Designing a nanobody against a DUF1488 protein

The target is a DUF1488 domain-containing protein from Hyphomicrobiales: MIIECFDGGIVRLTEPFDFRNFKLALHADANSETQGWKGITLLDDRDALVSIDLVPTLAGRPDDASWDRRYAEMVAKARQHGWIDAERQAIRAHIERAR

The starting nanobody, numbered sequentially rather than by an antibody scheme, is: EVQLVESGGGLVQAGGSLRLSCAASGFTISSYYMGWYRQAPGKQRVVVASIYSASSTNYANSVKGRFTISRDNAKNTVYLQMNSLKPEDTAVYYCARPSRNSPFEIDSWGQGTQVTVSS

Structure prediction before any mutation:
Amino acid sequence: MIIECFDGGIVRLTEPFDFRNFKLALHADANSETQGWKGITLLDDRDALVSIDLVPTLAGRPDDASWDRRYAEMVAKARQHGWIDAERQAIRAHIERAR
Amino acid sequence: EVQLVESGGGLVQAGGSLRLSCAASGFTISSYYMGWYRQAPGKQRVVVASIYSASSTNYANSVKGRFTISRDNAKNTVYLQMNSLKPEDTAVYYCARPSRNSPFEIDSWGQGTQVTVSS
Repeated sequence: MIIECFDGGIVRLTEPFDFRNFKLALHADANSETQGWKGITLLDDRDALVSIDLVPTLAGRPDDASWDRRYAEMVAKARQHGWIDAERQAIRAHIERAR
Repeated sequence: EVQLVESGGGLVQAGGSLRLSCAASGFTISSYYMGWYRQAPGKQRVVVASIYSASSTNYANSVKGRFTISRDNAKNTVYLQMNSLKPEDTAVYYCARPSRNSPFEIDSWGQGTQVTVSS
């Protein structure tokens, strides 16, 4: 699934049924120095932290009864593989810059 | 070819210390998350610590305050300093490189090094 970040603090969820991938997409007009996305921390140019609790609140979350359970299973697997920042309760995400 | 070679395991008394090393080849560790994992007899392999940078580290609750993960980018090596060891820390310890694009997968595992903590 993809956490899509736009100018004006806008965040959307796309590919919500892809539980094997997790990345953050920064769109070309987004500037991390002049705006923030709630629940997202940029670590550097390559990686970010996305709050676990943020993702189910995003536009693009499916109205599917099983999605919340499947998301929780993805988070549990990510925790086993060391992809959860326990202090911030966040998923590590590679940053992709869209143009 | 990506290779991860662990060393520094052994037998130690409870309360003792060990330092594990993971020498990496075939890639540059500074571009990846790196982790230490352990597998106790009859149990699943679980994360112990992970590192992305000096300011981006994470630890399992059971080892927080006792274990320190670090890296030396010039030597392409990851370390795990283990202090105040307990019998519960007895396991095979593995160095690993998590996948960048599939964060729920491990790209490469080391062969493992045995750590045994006697009471």

Every structure and binding outcome here comes from computation, not experiment.

How does the Y33->N/Y52->F variant stack up against the starting design? Roughly level in predicted binding. Without its hydroxyl, binder position 52 loses hydrogen bonds to target D44 and D47 and rests against W83 and R92. Binder position 33 leaves target D47 and R92 for W83. Gains and losses seem to cancel, and the starting design stays.

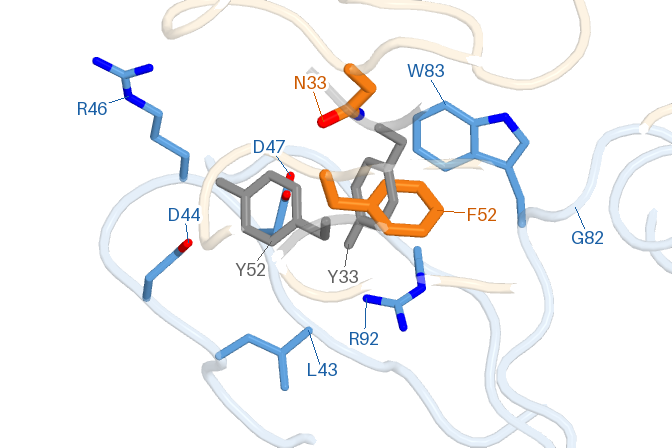
Y33->N/Y52->F near target D44, D47, W83 and R92, with old side chains gray, new ones orange and target residues blue. In every panel, a dashed line is a polar contact in that particular model; only those that persist from model to model count as bonds in the text.

Is Y52->F/N58->Y affinity-enhancing, affinity-reducing or neutral? Affinity-enhancing, by prediction, and it becomes the running best. Binder F52 again meets target W83 and R92, while position 58 trades hydrogen bonds to the target backbone for packing against G82. The pose shifts, and binder Y37 now hydrogen-bonds to the target's H81 side chain. Glycine leaves the backbone exposed, which may suit a flat ring, though neither mutation is tested alone.

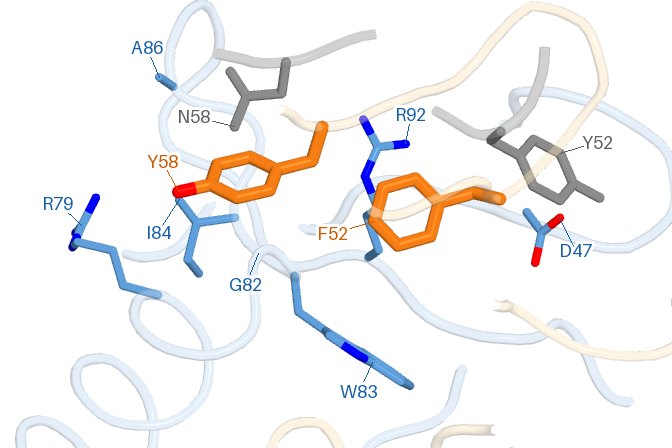
Y52->F/N58->Y beside target G82, W83 and R92.

Does R100->P/N101->D/F104->V make the binder stick better? Yes, predicted binding improves, and all three carry forward. Binder D101 keeps the backbone pairing with target F22 and adds contacts with K23 and H94. The smaller binder V104 gives up target F19 and M74 but retains R20 and K77. Dropping an arginine and adding an aspartate may suit this basic patch.

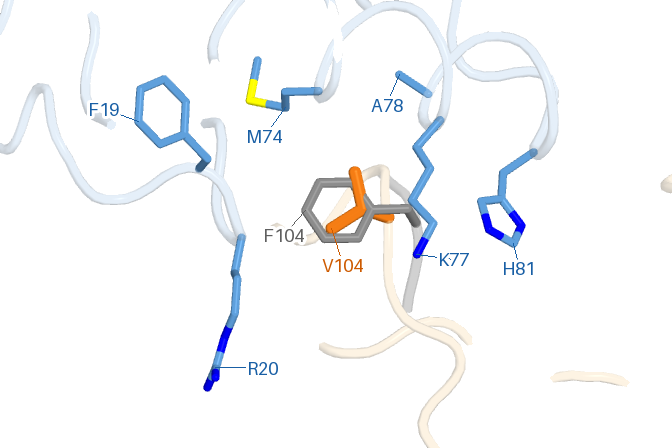
F104->V among target F19, R20, M74 and K77.

Where does Y33->P/P98->L stand against the running best? Ahead in the predictions, so it takes over. Binder position 33 loses its hydrogen bond to target D47 and most of its contact with W83. Meanwhile, binder L98 lies against that tryptophan, which proline only grazed. Leucine's nonpolar reach plausibly outweighs the lost polar contacts.

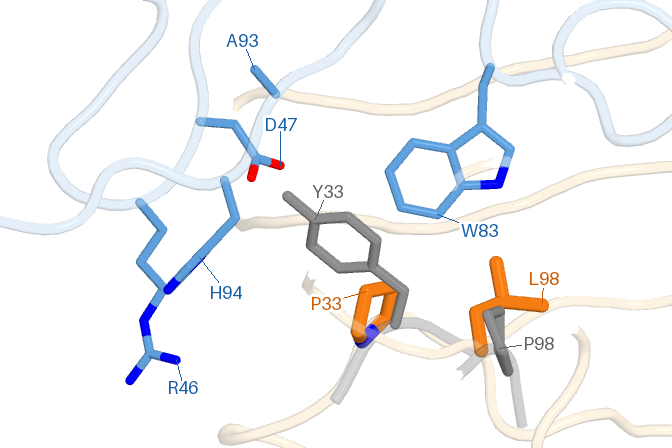
Y33->P/P98->L near target D47 and W83.

Does S53->T/S55->G raise affinity, lower it or leave it alone? It raises predicted affinity, and both mutations stay. Both binder serines had hydrogen-bonded to target D44. Now binder T53 only brushes target R46 and glycine makes no lasting contact, but binder A54 settles against target D44 and R46. The benefit may come from the loop's shape.

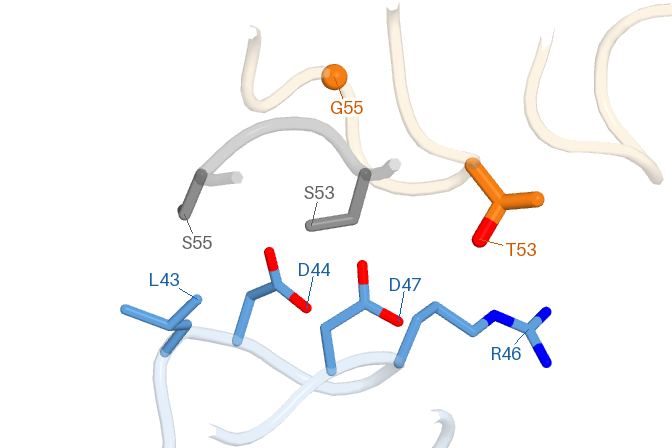
S53->T/S55->G beside target D44, R46 and D47.

Would Y58->M/D101->A tighten the binder's hold? No, modelled binding is far worse. Binder M58 touches target W83, I84, D85 and R92 in place of G82, and binder Y37's hydrogen bond moves from target H81's side chain to its backbone. Alanine keeps the backbone pairing and removes a negative charge near target E96, but that apparently cannot compensate.

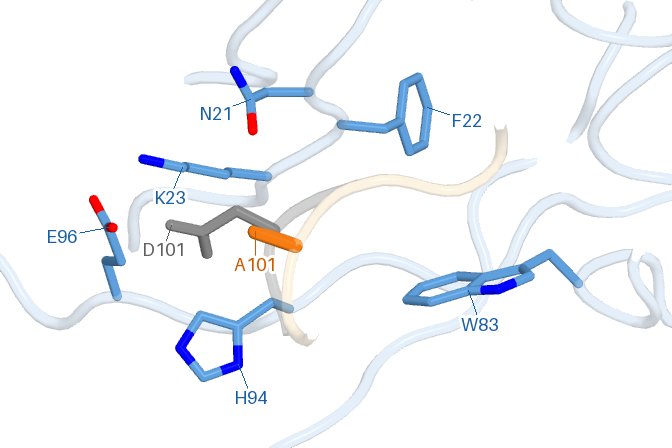
D101->A near target F22, K23 and E96.

How does F52->R/S102->W compare with the running best? It is predicted to fall far behind. No reliable binding arrangement emerges, so only the old contacts offer clues. Arginine would put a positive charge beside target R92, while tryptophan may crowd the spot where binder S102 hydrogen-bonds to target R20's backbone.

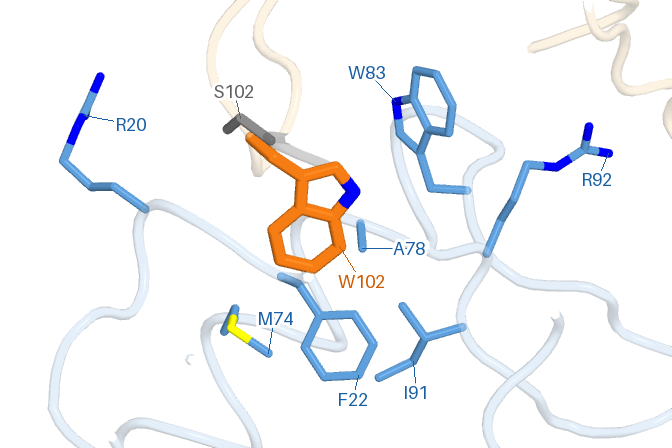
S102->W with target R20, F22 and W83.

What does F52->W/Y58->H/D101->R do to affinity? It sharply reduces the computed affinity. Binder W52 still meets target W83 and R92, and binder R101 still pairs with target F22. However, binder H58 loses the packing on target G82, and binder Y37 again switches to target H81's backbone. Those shifts may be the cost, though three mutations share the blame.

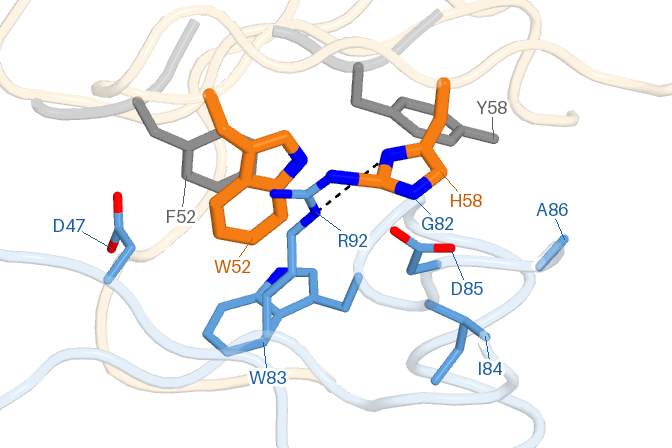
F52->W/Y58->H near target G82, W83 and R92.

Does F52->L/P103->Y help the binder stick? No, expected binding is much worse, and the complex cannot be modelled with confidence. Binder P103 had nestled among target F22, A78 and W83, where tyrosine is probably too large. Leucine also removes the aromatic face that lay against target W83 and R92.

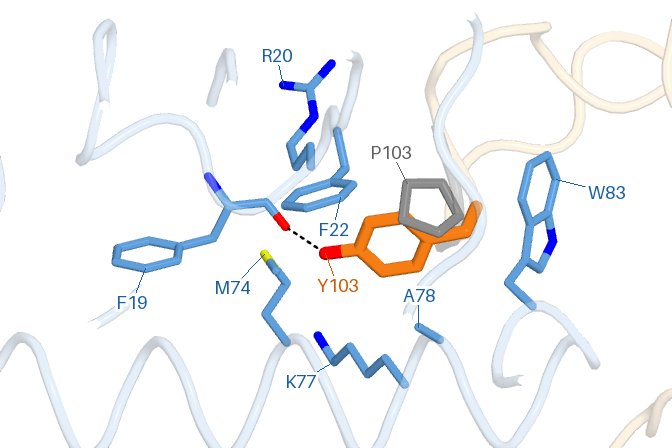
P103->Y among target F22, A78 and W83.

How does P100->K/V104->Q fare against the running best? Far behind in predicted binding, with no dependable placement on the target. Lysine removes proline's backbone constraint near target H94, and glutamine puts a polar group where valine lay against target R20 and K77. Either could unsettle the binder's CDR3 loop.

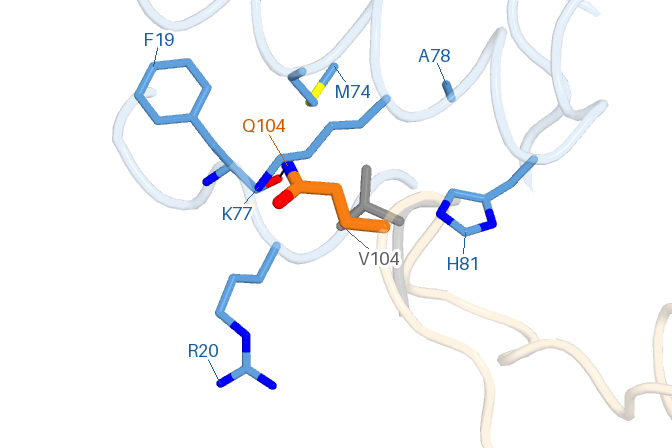
V104->Q near target R20, K77 and H81.

Is T53->R/Y58->N a gain, a loss or neutral for affinity? A large predicted loss. Binder R53 forms a salt bridge with target D47 and a hydrogen bond to H94, but also approaches the positive R46. Binder N58 hydrogen-bonds to the target backbone at G82 and I84, while binder Y37 slips to target H81's backbone. Repulsion and that slip may outweigh the new bonds.

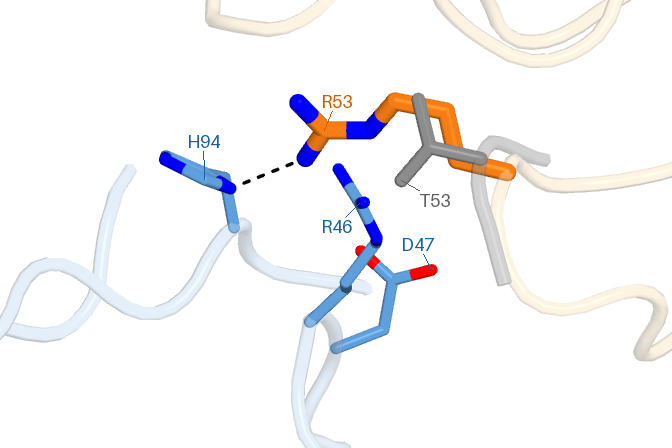
T53->R beside target R46, D47 and H94.

Can S50->K/P100->G improve binding? No, the prediction is far worse, and the binder's position becomes uncertain. Binder S50 only skimmed target H81, so there may be little room for a long, charged lysine. Glycine could also loosen the loop where proline rested on target H94.

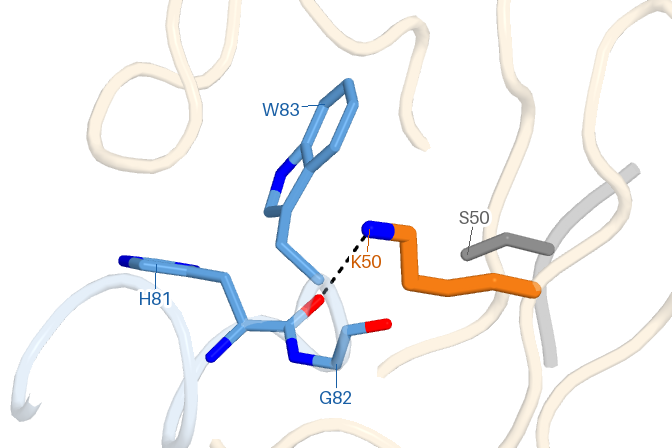
S50->K near target H81, G82 and W83.

Where does A54->G/Y58->N/I106->V land relative to the running best? Roughly level by prediction, so it is not adopted. Binder G54 gains a backbone hydrogen bond to target D47, while the shorter binder V106 nearly loses target H81. Binder N58 again bonds to target G82 and I84, this time with binder Y37 undisturbed. Tyrosine at 58 is therefore replaceable in some combinations.

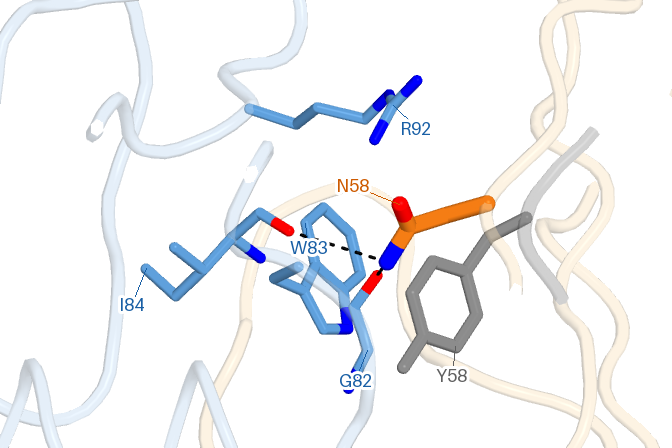
Y58->N beside target G82, W83 and I84.

Does T53->Y/S102->V enhance affinity, reduce it or neither? It greatly reduces predicted affinity, leaving no trustworthy model of the complex. Valine lacks the hydroxyl that binder S102 offered to target R20's backbone, and tyrosine may be too bulky beside target R46.

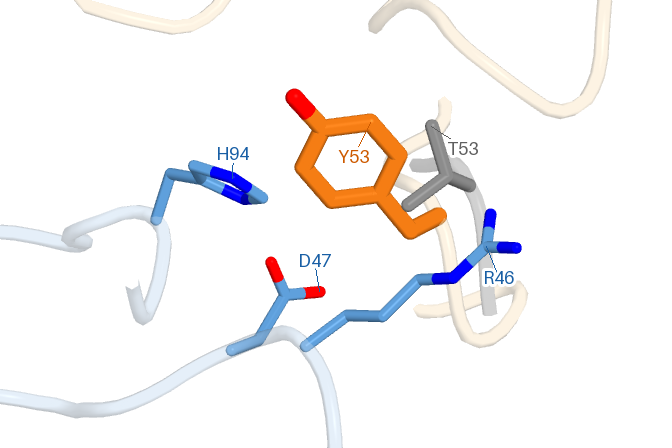
T53->Y near target R46, D47 and H94.

Will L98->F/P100->V give a better grip? No, computed binding is far worse. Binder F98 reaches target H81 as well as W83, and binder V100 keeps the contact with target H94. Binder I106 loses its packing on target H81, perhaps displaced by the ring, but the contacts do not readily explain so large a drop.

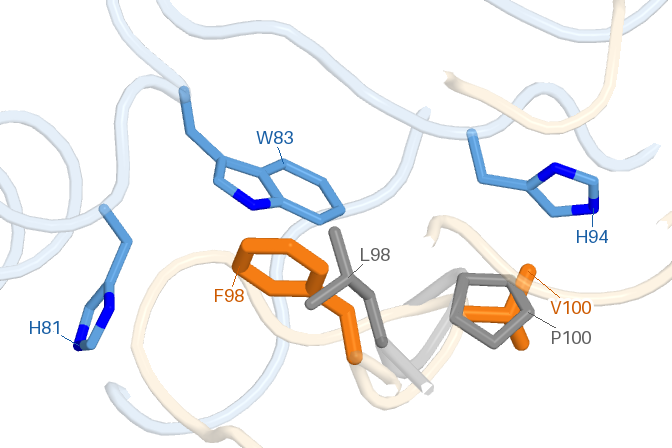
L98->F/P100->V with target H81, W83 and H94.

How does A54->G/S99->N stack up against the running best? Ahead in predicted binding, and both mutations are kept. Binder G54 only grazes target D44 and R46, where alanine had packed, and binder N99 touches target W83 as lightly as serine did. The contacts do not account for the gain.

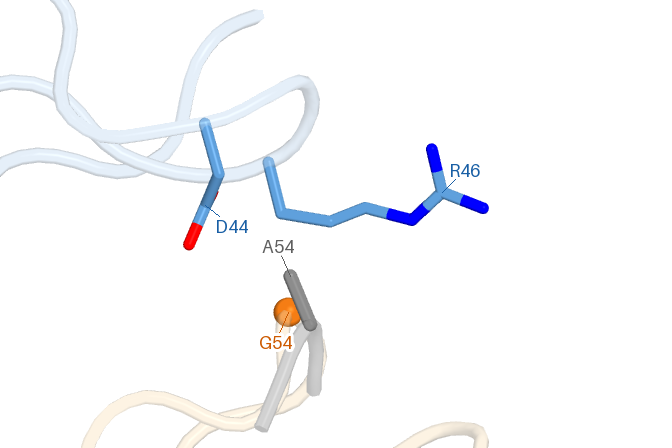
A54->G beside target D44 and R46.

Is P33->M/I106->L affinity-enhancing, affinity-reducing or neutral? Strongly affinity-reducing in the prediction, so it is dropped. Binder M33 presses against target W83, binder L106 keeps target H81, and new hydrogen bonds reach target D47. These contacts leave the loss unexplained, although removing proline or moving a side-chain branch could strain the fit.

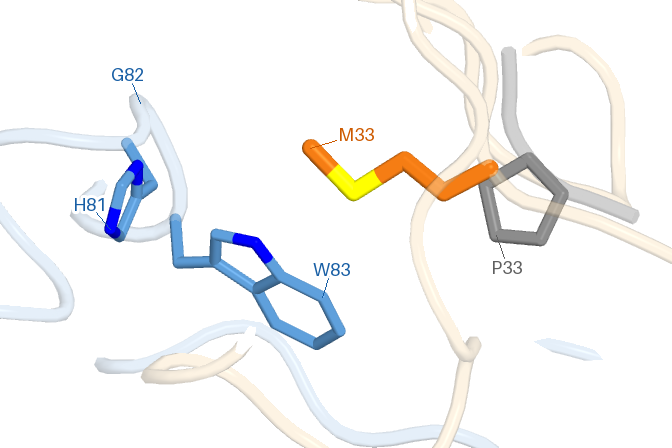
P33->M near target H81, G82 and W83.

The best design overall carries Y33->P/Y52->F/S53->T/A54->G/S55->G/N58->Y/P98->L/S99->N/R100->P/N101->D/F104->V. Its interface is confidently modelled, and it is predicted to bind far better than the start.

Its sequence is: EVQLVESGGGLVQAGGSLRLSCAASGFTISSYPMGWYRQAPGKQRVVVASIFTGGSTYYANSVKGRFTISRDNAKNTVYLQMNSLKPEDTAVYYCARLNPDSPVEIDSWGQGTQVTVSS

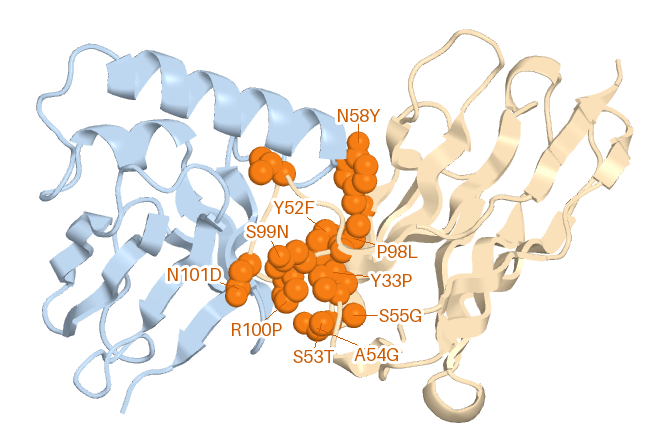
The final complex, with the target pale blue, the binder pale orange and side chains that differ from the start as orange spheres.

The predictions favor a binder that fits closely around target H81, G82 and W83. Binder F52, L98 and P103 supply aromatic and nonpolar surfaces for the tryptophan, Y58 covers the glycine, and Y37, V47 and I106 surround the histidine. Binder Y37's hydrogen bond to that histidine's side chain looks worth preserving, since all three variants that move it back to the backbone fare far worse.

Around that core, the favored side chains are mostly compact or acidic. Binder S56 hydrogen-bonds to target R92, binder D101 pairs with target F22 through the backbone, and binder V104 lies against target R20 and K77. Target R20 also takes a backbone hydrogen bond from binder S102 and a salt bridge from binder E105. Prolines at binder positions 33 and 100 and glycines at 54 and 55 may contribute mainly by shaping loops.

The predictions disfavor variants that add positive charge at binder positions 50, 52, 53, 100 or 101, or large rings at 53, 98, 102 or 103. Because every variant combines mutations, these are patterns rather than isolated effects, but they point toward a snug nonpolar core flanked by small residues, with no added positive charge.